Biochemist: The target is a flavodoxin domain-containing protein from Spirochaetaceae, possibly just one domain of it: MRVAVVFFAGAKRNKVRDLAQGVADSLERQGHAVTLIDGDQSRNTKLTVYDYLVLGTSVTSPFRGRIDSRIGEFLSQAGNLLGKKSFAFVVNAPFGAQRGLSRLMDFMEREGLFLRFSEILRSREEADQVVRRLKIDR

The starting design is an 89-residue minibinder: SLSEEQKENLREMVKLLERFLEALEKNKIEEAKEVIKEIKEQAEKLDEEGKKGIMELIEKQKQAYDPERKEEVMETVELMVEDIKKELQ

Predicted starting complex, target first:
């Protein structure tokens, strides 16, 4: 499949990028054609050409469990995404990550994406183990 | 925009969170647990979203008592305090 892995690094730029790369590498080892996209630097990117979307970010506000609201704007400008299969992840944190994941899923569902999987990821090794089990082509 | 009552409740929460951090810094774990009880009570005065954020801290508090996890938890609570202080400005 043609897969886009889009990450929104924010305050934890290196960690989010590292995990997004780990997901992308694991999917490539499964035979998928993967494009890694920095959502903060890729305005007006169309995602309609991809068969599957992966979105990843980190919590920007632990008190409110907030993620970068620009993710919603990015998706709204990415073309018609209705029914497109997707996977959401958030970088692990002591707290706030689950609420951040829920908010990411809300942005994605608002645009009509079909969420197949959602995960909180701790490390590149965990990302590989999780992605190998998730068989996104089913 | 926040009401004056909402600001007062957030200021009190900041004081409690800072006391929690101080107790952890000094390895006063039983004191930290007592402060958590006060934090839980104060959380009832916050809006729904703020209360959920504090309840997550309470659910994960035992990680703060683990020497291997303490520093990560403290760092996140410090960010939480900074977030609240920004809302008060």
């Amino acid at each position: 499949m043609r897969v886009a892995v889009v990450f929104f690094a924010g305050a934890k730029r290196n960690k989010v990028r590292d995990l997004a790369q780990g997901v992308a590498d694991s999917l490539e080892r499964q035979g998928h054609a993967v494009t890694l996209i920095d959502g903060d630097q890729s305005r007006n990117t169309k995602l309609t050409v991809y068969d599957y979307l992966v979105l990843g970010t980190s919590v920007t506000s632990p008190f409110r469990g907030r993620i970068d609201s620009r993710i919603g704007e990015f998706l709204s400008q990415a073309g018609n995404l209705l029914g497109k299969k997707s996977f959401a992840f958030v970088v692990n944190a002591p707290f706030g990550a689950q609420r951040g994941l829920s908010r990411l899923m809300d942005f994605m569902e608002r645009e009509g994406l079909f969420l197949r999987f959602s995960e909180i990821l701790r490390s590149r090794e965990e990302a590989d183990q999780v992605v190998r089990r998730l068989k996104i082509d089913r | 925009s926040l009401s004056e009552e909402q600001k007062e409740n957030l200021r009190e929460m900041v004081k409690l969170l800072e006391r929690f951090l101080e107790a952890l810094e000094k390895n006063k774990i039983e004191e930290a647990k007592e402060v958590i009880k006060e934090i839980k009570e104060q959380a009832e005065k916050l809006d729904e979203e703020g209360k959920k954020g504090i309840m997550e801290l309470i659910e994960k508090q035992k990680q703060a008592y683990d020497p291997e996890r303490k520093e990560e938890v403290m760092e996140t609570v410090e960010l939480m305090v900074e977030d609240i202080k920004k809302e008060l400005q």

How does it sit?

Structural biologist: All structures and binding outcomes here are model predictions, so experiments might show something different. The binder mainly uses helices 3 and 4 to meet the target's loops. Its L10, I54, M80 and I84 gather around target F63, while its L57, K60, T76 and M80 lie against target F95. Its acidic D47, E49 and E87 pair with target arginines.

Biochemist: The first round mutates helix 3, where G53 grazes target F63 and R99 and L57 rests on target F95. Would G53D+L57V be preferred over the starting design?

Structural biologist: No, the start is predicted to bind better and remains the template, the best design so far. The variant cannot be placed reliably. Aspartate may crowd the interface, or valine may fall short of target F95.

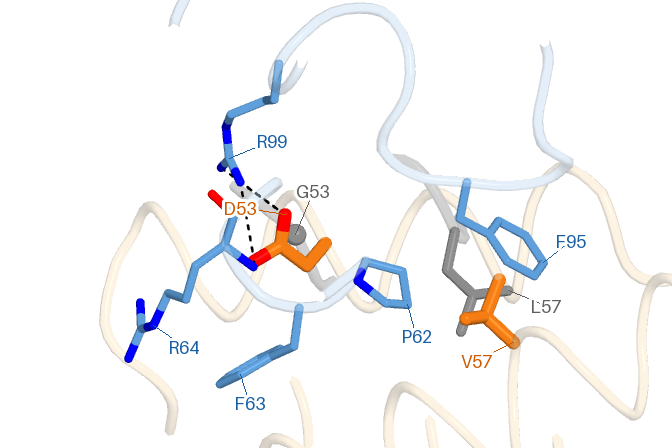
G53D+L57V near target F63, F95 and R99, with old side chains gray, new ones orange and target residues blue. Throughout, dashed lines are the polar contacts of just the one model drawn; only those that persist from model to model count as bonds in the text.

Biochemist: Binder E49, also in helix 3, touches target R64 and forms salt bridges with target R66 and R103. Is E49Q+G53Q an improvement or a regression?

Structural biologist: A large predicted regression, with no dependable pose. Glutamine lacks the charge that suits those arginines, and position 53 may need to stay small.

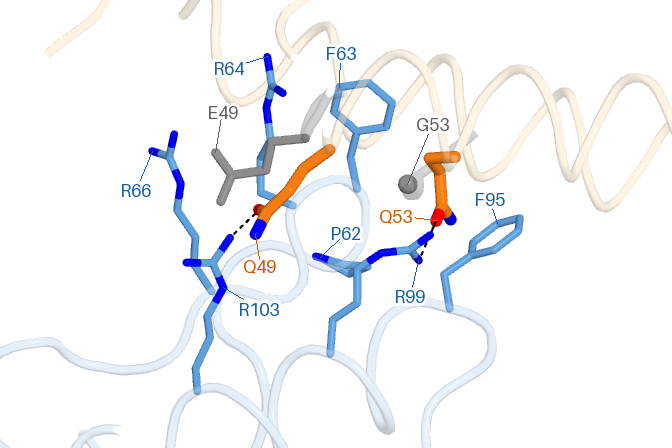
E49Q+G53Q with target F63, R64, R66 and R103.

Biochemist: Neighbouring G50 only brushes target F63 and R64. Is E49Q+G50L harmful or helpful to the complex?

Structural biologist: Very harmful, the model says, and the placement is uncertain. The lost charge is again a suspect, though leucine's effect cannot be separated from it.

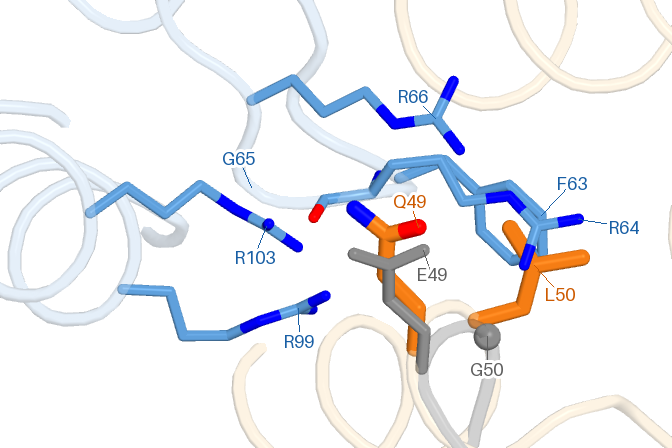
E49Q+G50L laid onto the template's pose, beside target F63, R64, R66 and R103.

Biochemist: E56 in helix 3 touches target R99 and hydrogen-bonds to the backbone of target G96. L79 in helix 4 meets target P62. Good or bad for binding: E56M+L79W?

Structural biologist: Neither, as computed, so the template stays. Methionine lies against target F95 and R99, and tryptophan reaches target K12, V59 and P62. The broader packing may just offset the hydrogen bond that glutamate supplied.

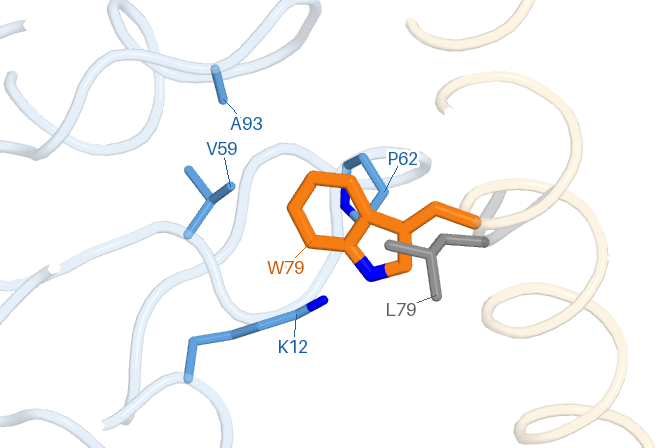
L79W beside target K12, V59 and P62.

Biochemist: M80 in helix 4 nestles among target P62, F63 and F95. Would G50Q+M80F be preferred over the template?

Structural biologist: No, the template is expected to bind far better. Both side chains grow and may fit poorly together, but without a trustworthy pose the cause stays open.

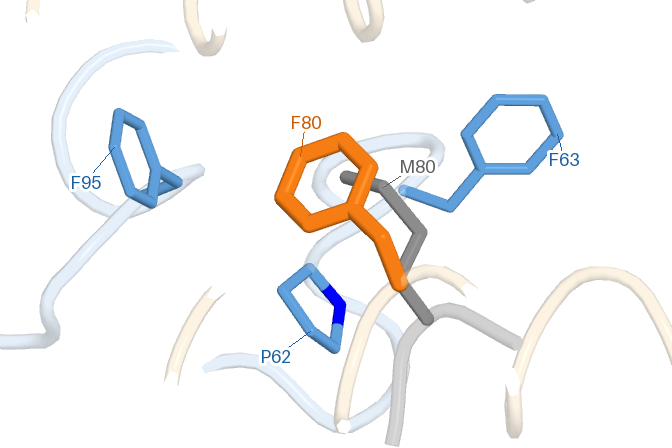
M80F among target P62, F63 and F95.

Biochemist: K52 in helix 3 leans on target R99, and I84 in helix 4 on target F63. Does K52Y+I84Y improve binding or set it back?

Structural biologist: It sets predicted binding far back, and no clear arrangement emerges. A tyrosine at 84 might overfill the space around target F63, though either mutation could be responsible.

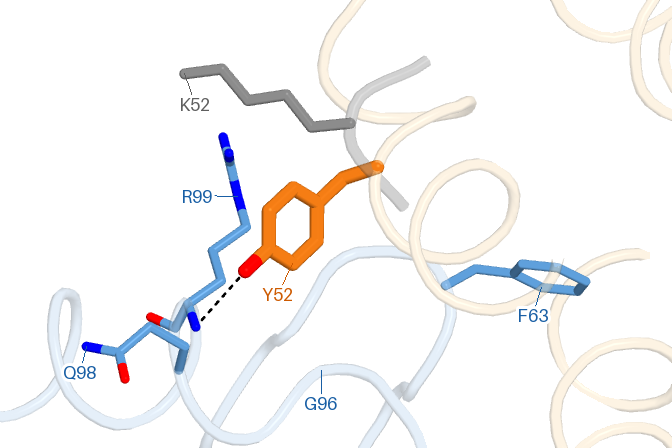
K52Y near target G96, Q98 and R99.

Biochemist: E87 in helix 4 forms a salt bridge with target R64. Does E49R+E87I harm or help?

Structural biologist: It does severe harm in the prediction, leaving the pose unresolved. Acids that paired with the target's arginines are gone, and the incoming arginine probably adds repulsion.

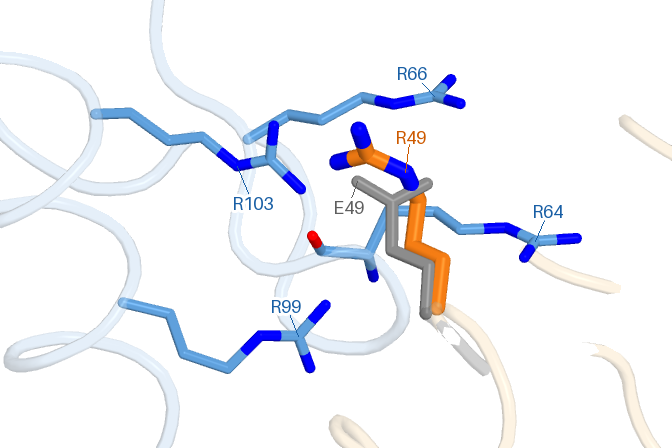
E49R laid onto the template's pose, near target R64, R66 and R103.

Biochemist: Along helix 3, K52 contacts target R99 and K60 contacts target F95. Is K52R+K60M good or bad?

Structural biologist: Neither; modelled binding is about the same, and the pair is not kept. Arginine still touches target R99, while methionine shifts to target P94, apparently an even trade.

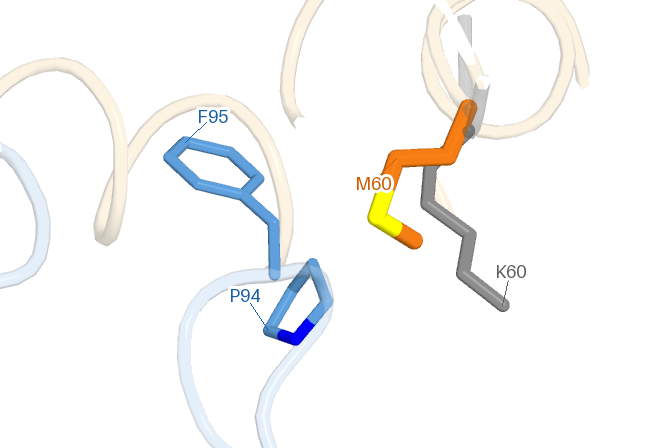
K60M beside target P94 and F95.

Biochemist: E72 in helix 4 lies against target P94, and M80 against target P62, F63 and F95. Would E72I+M80F be preferred for engaging the target?

Structural biologist: Yes, it is predicted to bind better and becomes the template. I72 makes no lasting target contact, F80 meets target F63 and F95, and binder T76 and L79 leave target P62. Aromatic packing might help, but the contacts do not really explain the gain, and neither mutation can take sole credit.

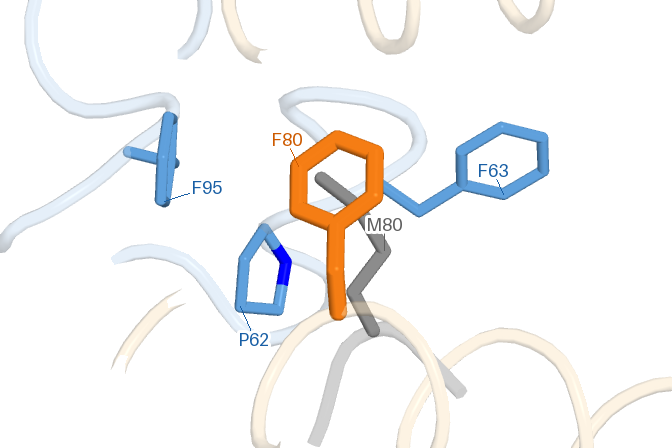
M80F with target P62, F63 and F95.

Biochemist: Now I84 and E87 both touch target F63, and E87 still pairs with target R64. Is I84R+E87W an improvement or a regression?

Structural biologist: A steep computed regression, without a credible pose. Putting charge beside an aromatic cluster while removing the acid facing target R64 plausibly spoils both packing and charge pairing.

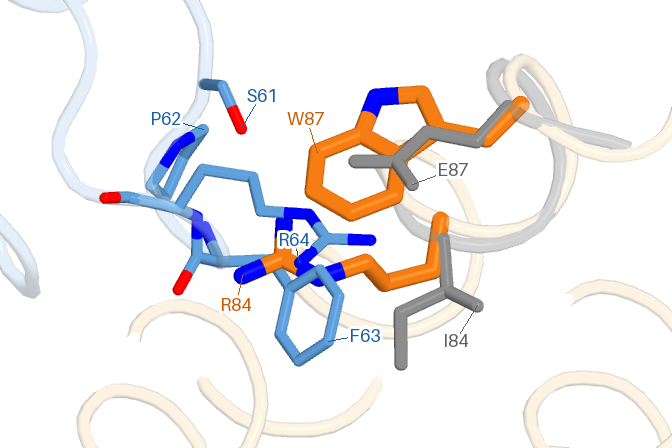
I84R+E87W laid onto the template's pose, near target S61, F63 and R64.

Biochemist: E49 bridges to target R66 and R103, and F80 sits against target F63 and F95. Is E49K+F80I harmful or helpful?

Structural biologist: Harmful, by prediction. Isoleucine keeps the same aromatic partners, but lysine brings a positive charge close to target R103. That repulsion seems the likelier cause.

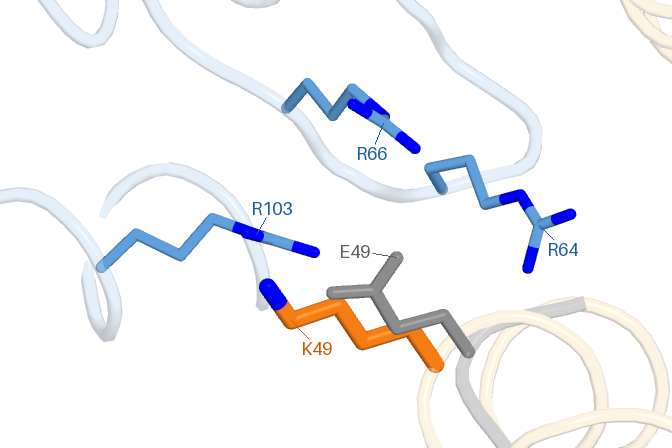
E49K facing target R64, R66 and R103.

Biochemist: L2, in the binder's opening loop, hardly reaches target R64. Good or bad for binding: L2F+E49D?

Structural biologist: Bad, in the model. Phenylalanine settles against target R64. D49 pairs with target R103 and makes a backbone hydrogen bond to target R99, but the bridge to target R66 disappears. Reach may matter as well as charge.

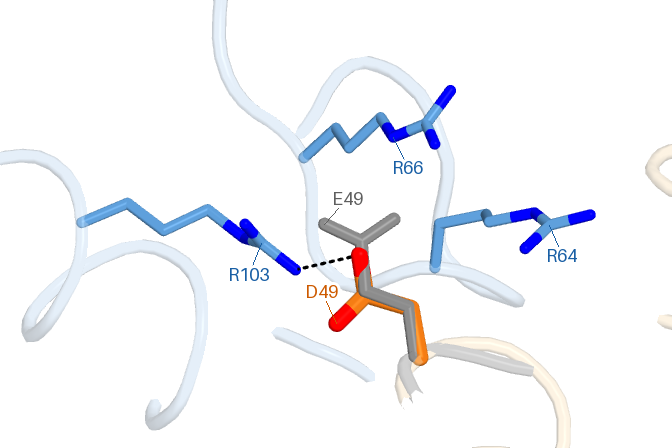
E49D facing target R64, R66 and R103.

Biochemist: Back to I84 and E87, beside target F63 and R64. Would I84M+E87I be favored over the template?

Structural biologist: No, the template has better predicted binding. Packing survives, but isoleucine cannot form a salt bridge with target R64, and binder D47 loses its own. Nonpolar contact appears a poor substitute there.

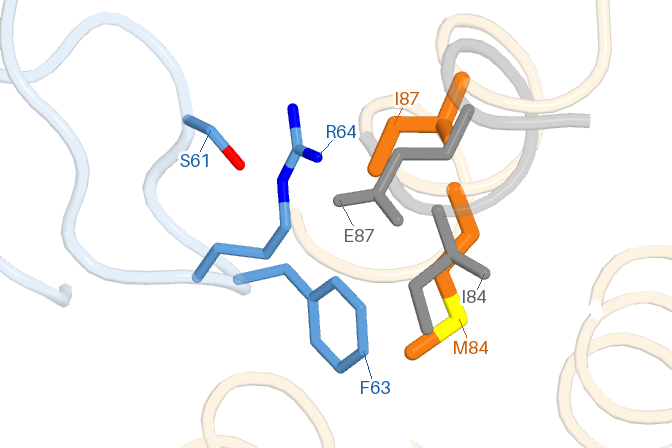
I84M+E87I beside target S61, F63 and R64.

Biochemist: L79 currently has no steady partner, while F80 touches target F63 and F95. Is L79I+F80V a step forward or back?

Structural biologist: A large step forward in predicted binding, making it the new template. I79 engages target P62 and P94, and V80 retains target F63 and F95. The smaller valine may let helix 4 settle so that its neighbour reaches the prolines, though the two mutations arrive together.

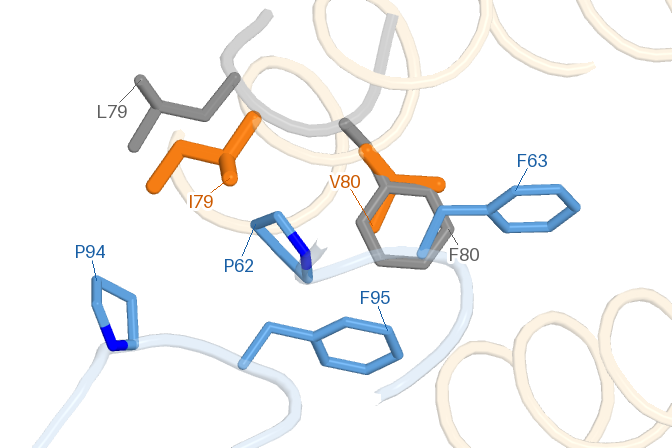
L79I+F80V among target P62, F63, P94 and F95.

Biochemist: Here E49 pairs with target R64, R66 and R103, and G50 skims target F63 and R64. Does E49D+G50Q hurt or help?

Structural biologist: It hurts computed binding. Glutamine rests on target F63 and R64, but binder L10 loses target F63, and aspartate lacks the salt bridge to target R64. Again the shorter acid seems to cover the arginines less well.

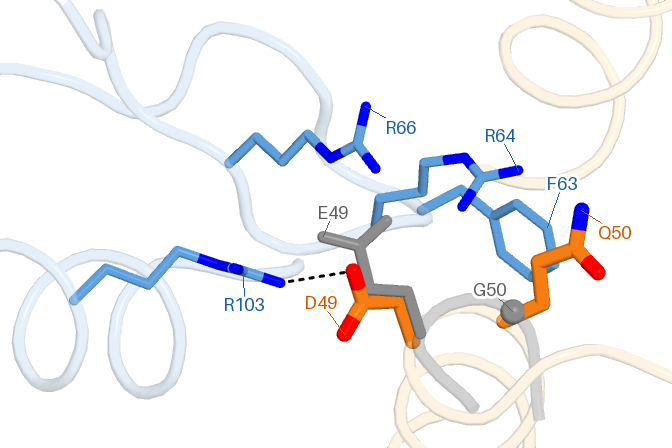
E49D+G50Q with target F63, R64, R66 and R103.

Biochemist: V80 lies against target F63 and F95. Is G50Q+V80F good or bad?

Structural biologist: Very bad, as modelled. Q50 touches target F63 and R64, and F80 keeps valine's partners, yet binder I79 comes away from target P62 and P94. The bulky ring may hold it out of reach.

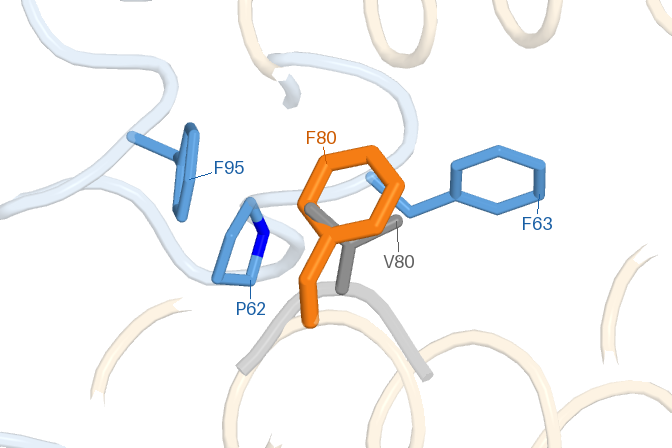
V80F among target P62, F63 and F95.

Biochemist: Would E49D+V80F, changing the residues that face the target's arginines and phenylalanines, be preferred?

Structural biologist: No, the template is predicted to bind far better. D49 bridges only to target R103. F80 keeps the aromatic contacts, but binder I79 again loses the target's prolines, strengthening the suspicion that isoleucine at 79 needs a small neighbour.

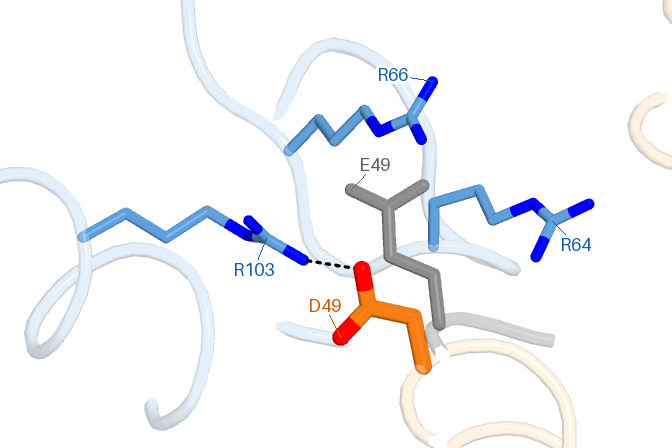
E49D near target R64, R66 and R103.

Biochemist: L10 in helix 1 touches target F63, which G50 only grazes. Is L10I+G50Q an improvement or a regression?

Structural biologist: Neither; it is expected to perform on par, and the template stands. I10 has no stable target contact, while Q50 meets target F63 and R64, perhaps compensating. So glutamine at 50 can be tolerated, which suggests its companion mutations matter in the earlier setbacks.

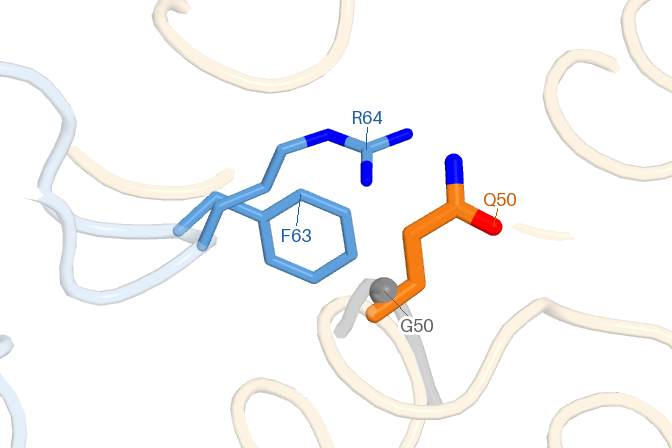
G50Q beside target F63 and R64.

Biochemist: With E49 among the target's arginines and I79 on target P62 and P94, is E49I+I79Y harmful or helpful?

Structural biologist: Harmful, according to the prediction. Tyrosine keeps the prolines and adds target F95, but I49 merely touches target R64. Losing the salt bridges probably outweighs the extra packing.

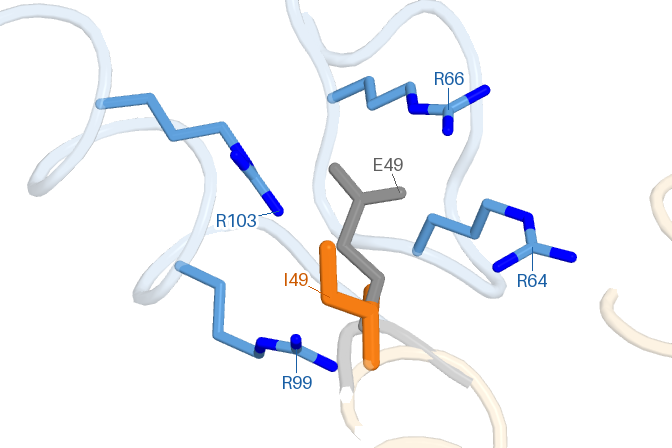
E49I near target R64, R66 and R103.

Biochemist: Which design comes out best overall?

Structural biologist: The start with E72I+L79I+M80V, predicted to bind far better than the original and with a confidently modelled interface: SLSEEQKENLREMVKLLERFLEALEKNKIEEAKEVIKEIKEQAEKLDEEGKKGIMELIEKQKQAYDPERKEIVMETVEIVVEDIKKELQ

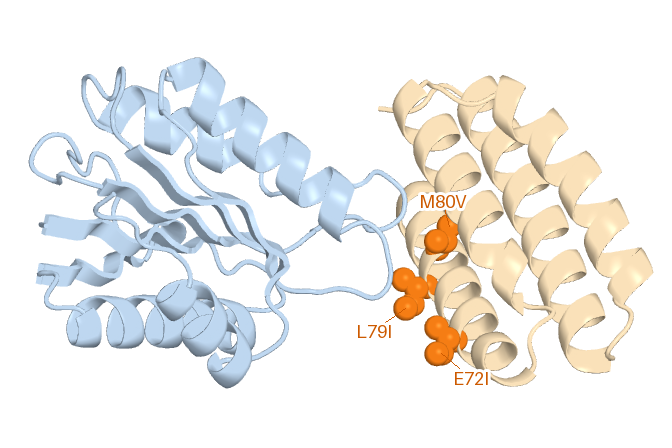
The final complex, with the target pale blue, the binder pale orange and the side chains that differ from the start as orange spheres.

Biochemist: So what does this target want from a binder?

Structural biologist: The predictions favor a close-fitting nonpolar surface bordered by acids. Binder L10, I54, V80 and I84 surround target F63, while binder L57, K60, T76 and V80 meet target F95. The preferred pairing in helix 4 is a small valine at 80 with isoleucine at 79 against target P62 and P94. Binder D83, never varied, hydrogen-bonds to target S61 and the backbone of target F63.

Among the acids, the predictions favor glutamate at 49, with the charge and length to pair with target R64, R66 and R103. Every variant replacing it fares worse, although always alongside another mutation. Binder D47 and E87 also pair with target R64, and binder E56 with target R99.

They argue against neutralizing, reversing or shortening E49, removing the acid at 87, or putting phenylalanine at 80 beside I79. More tentatively, they favor leaving G53 small and keeping bulky or charged side chains away from position 84.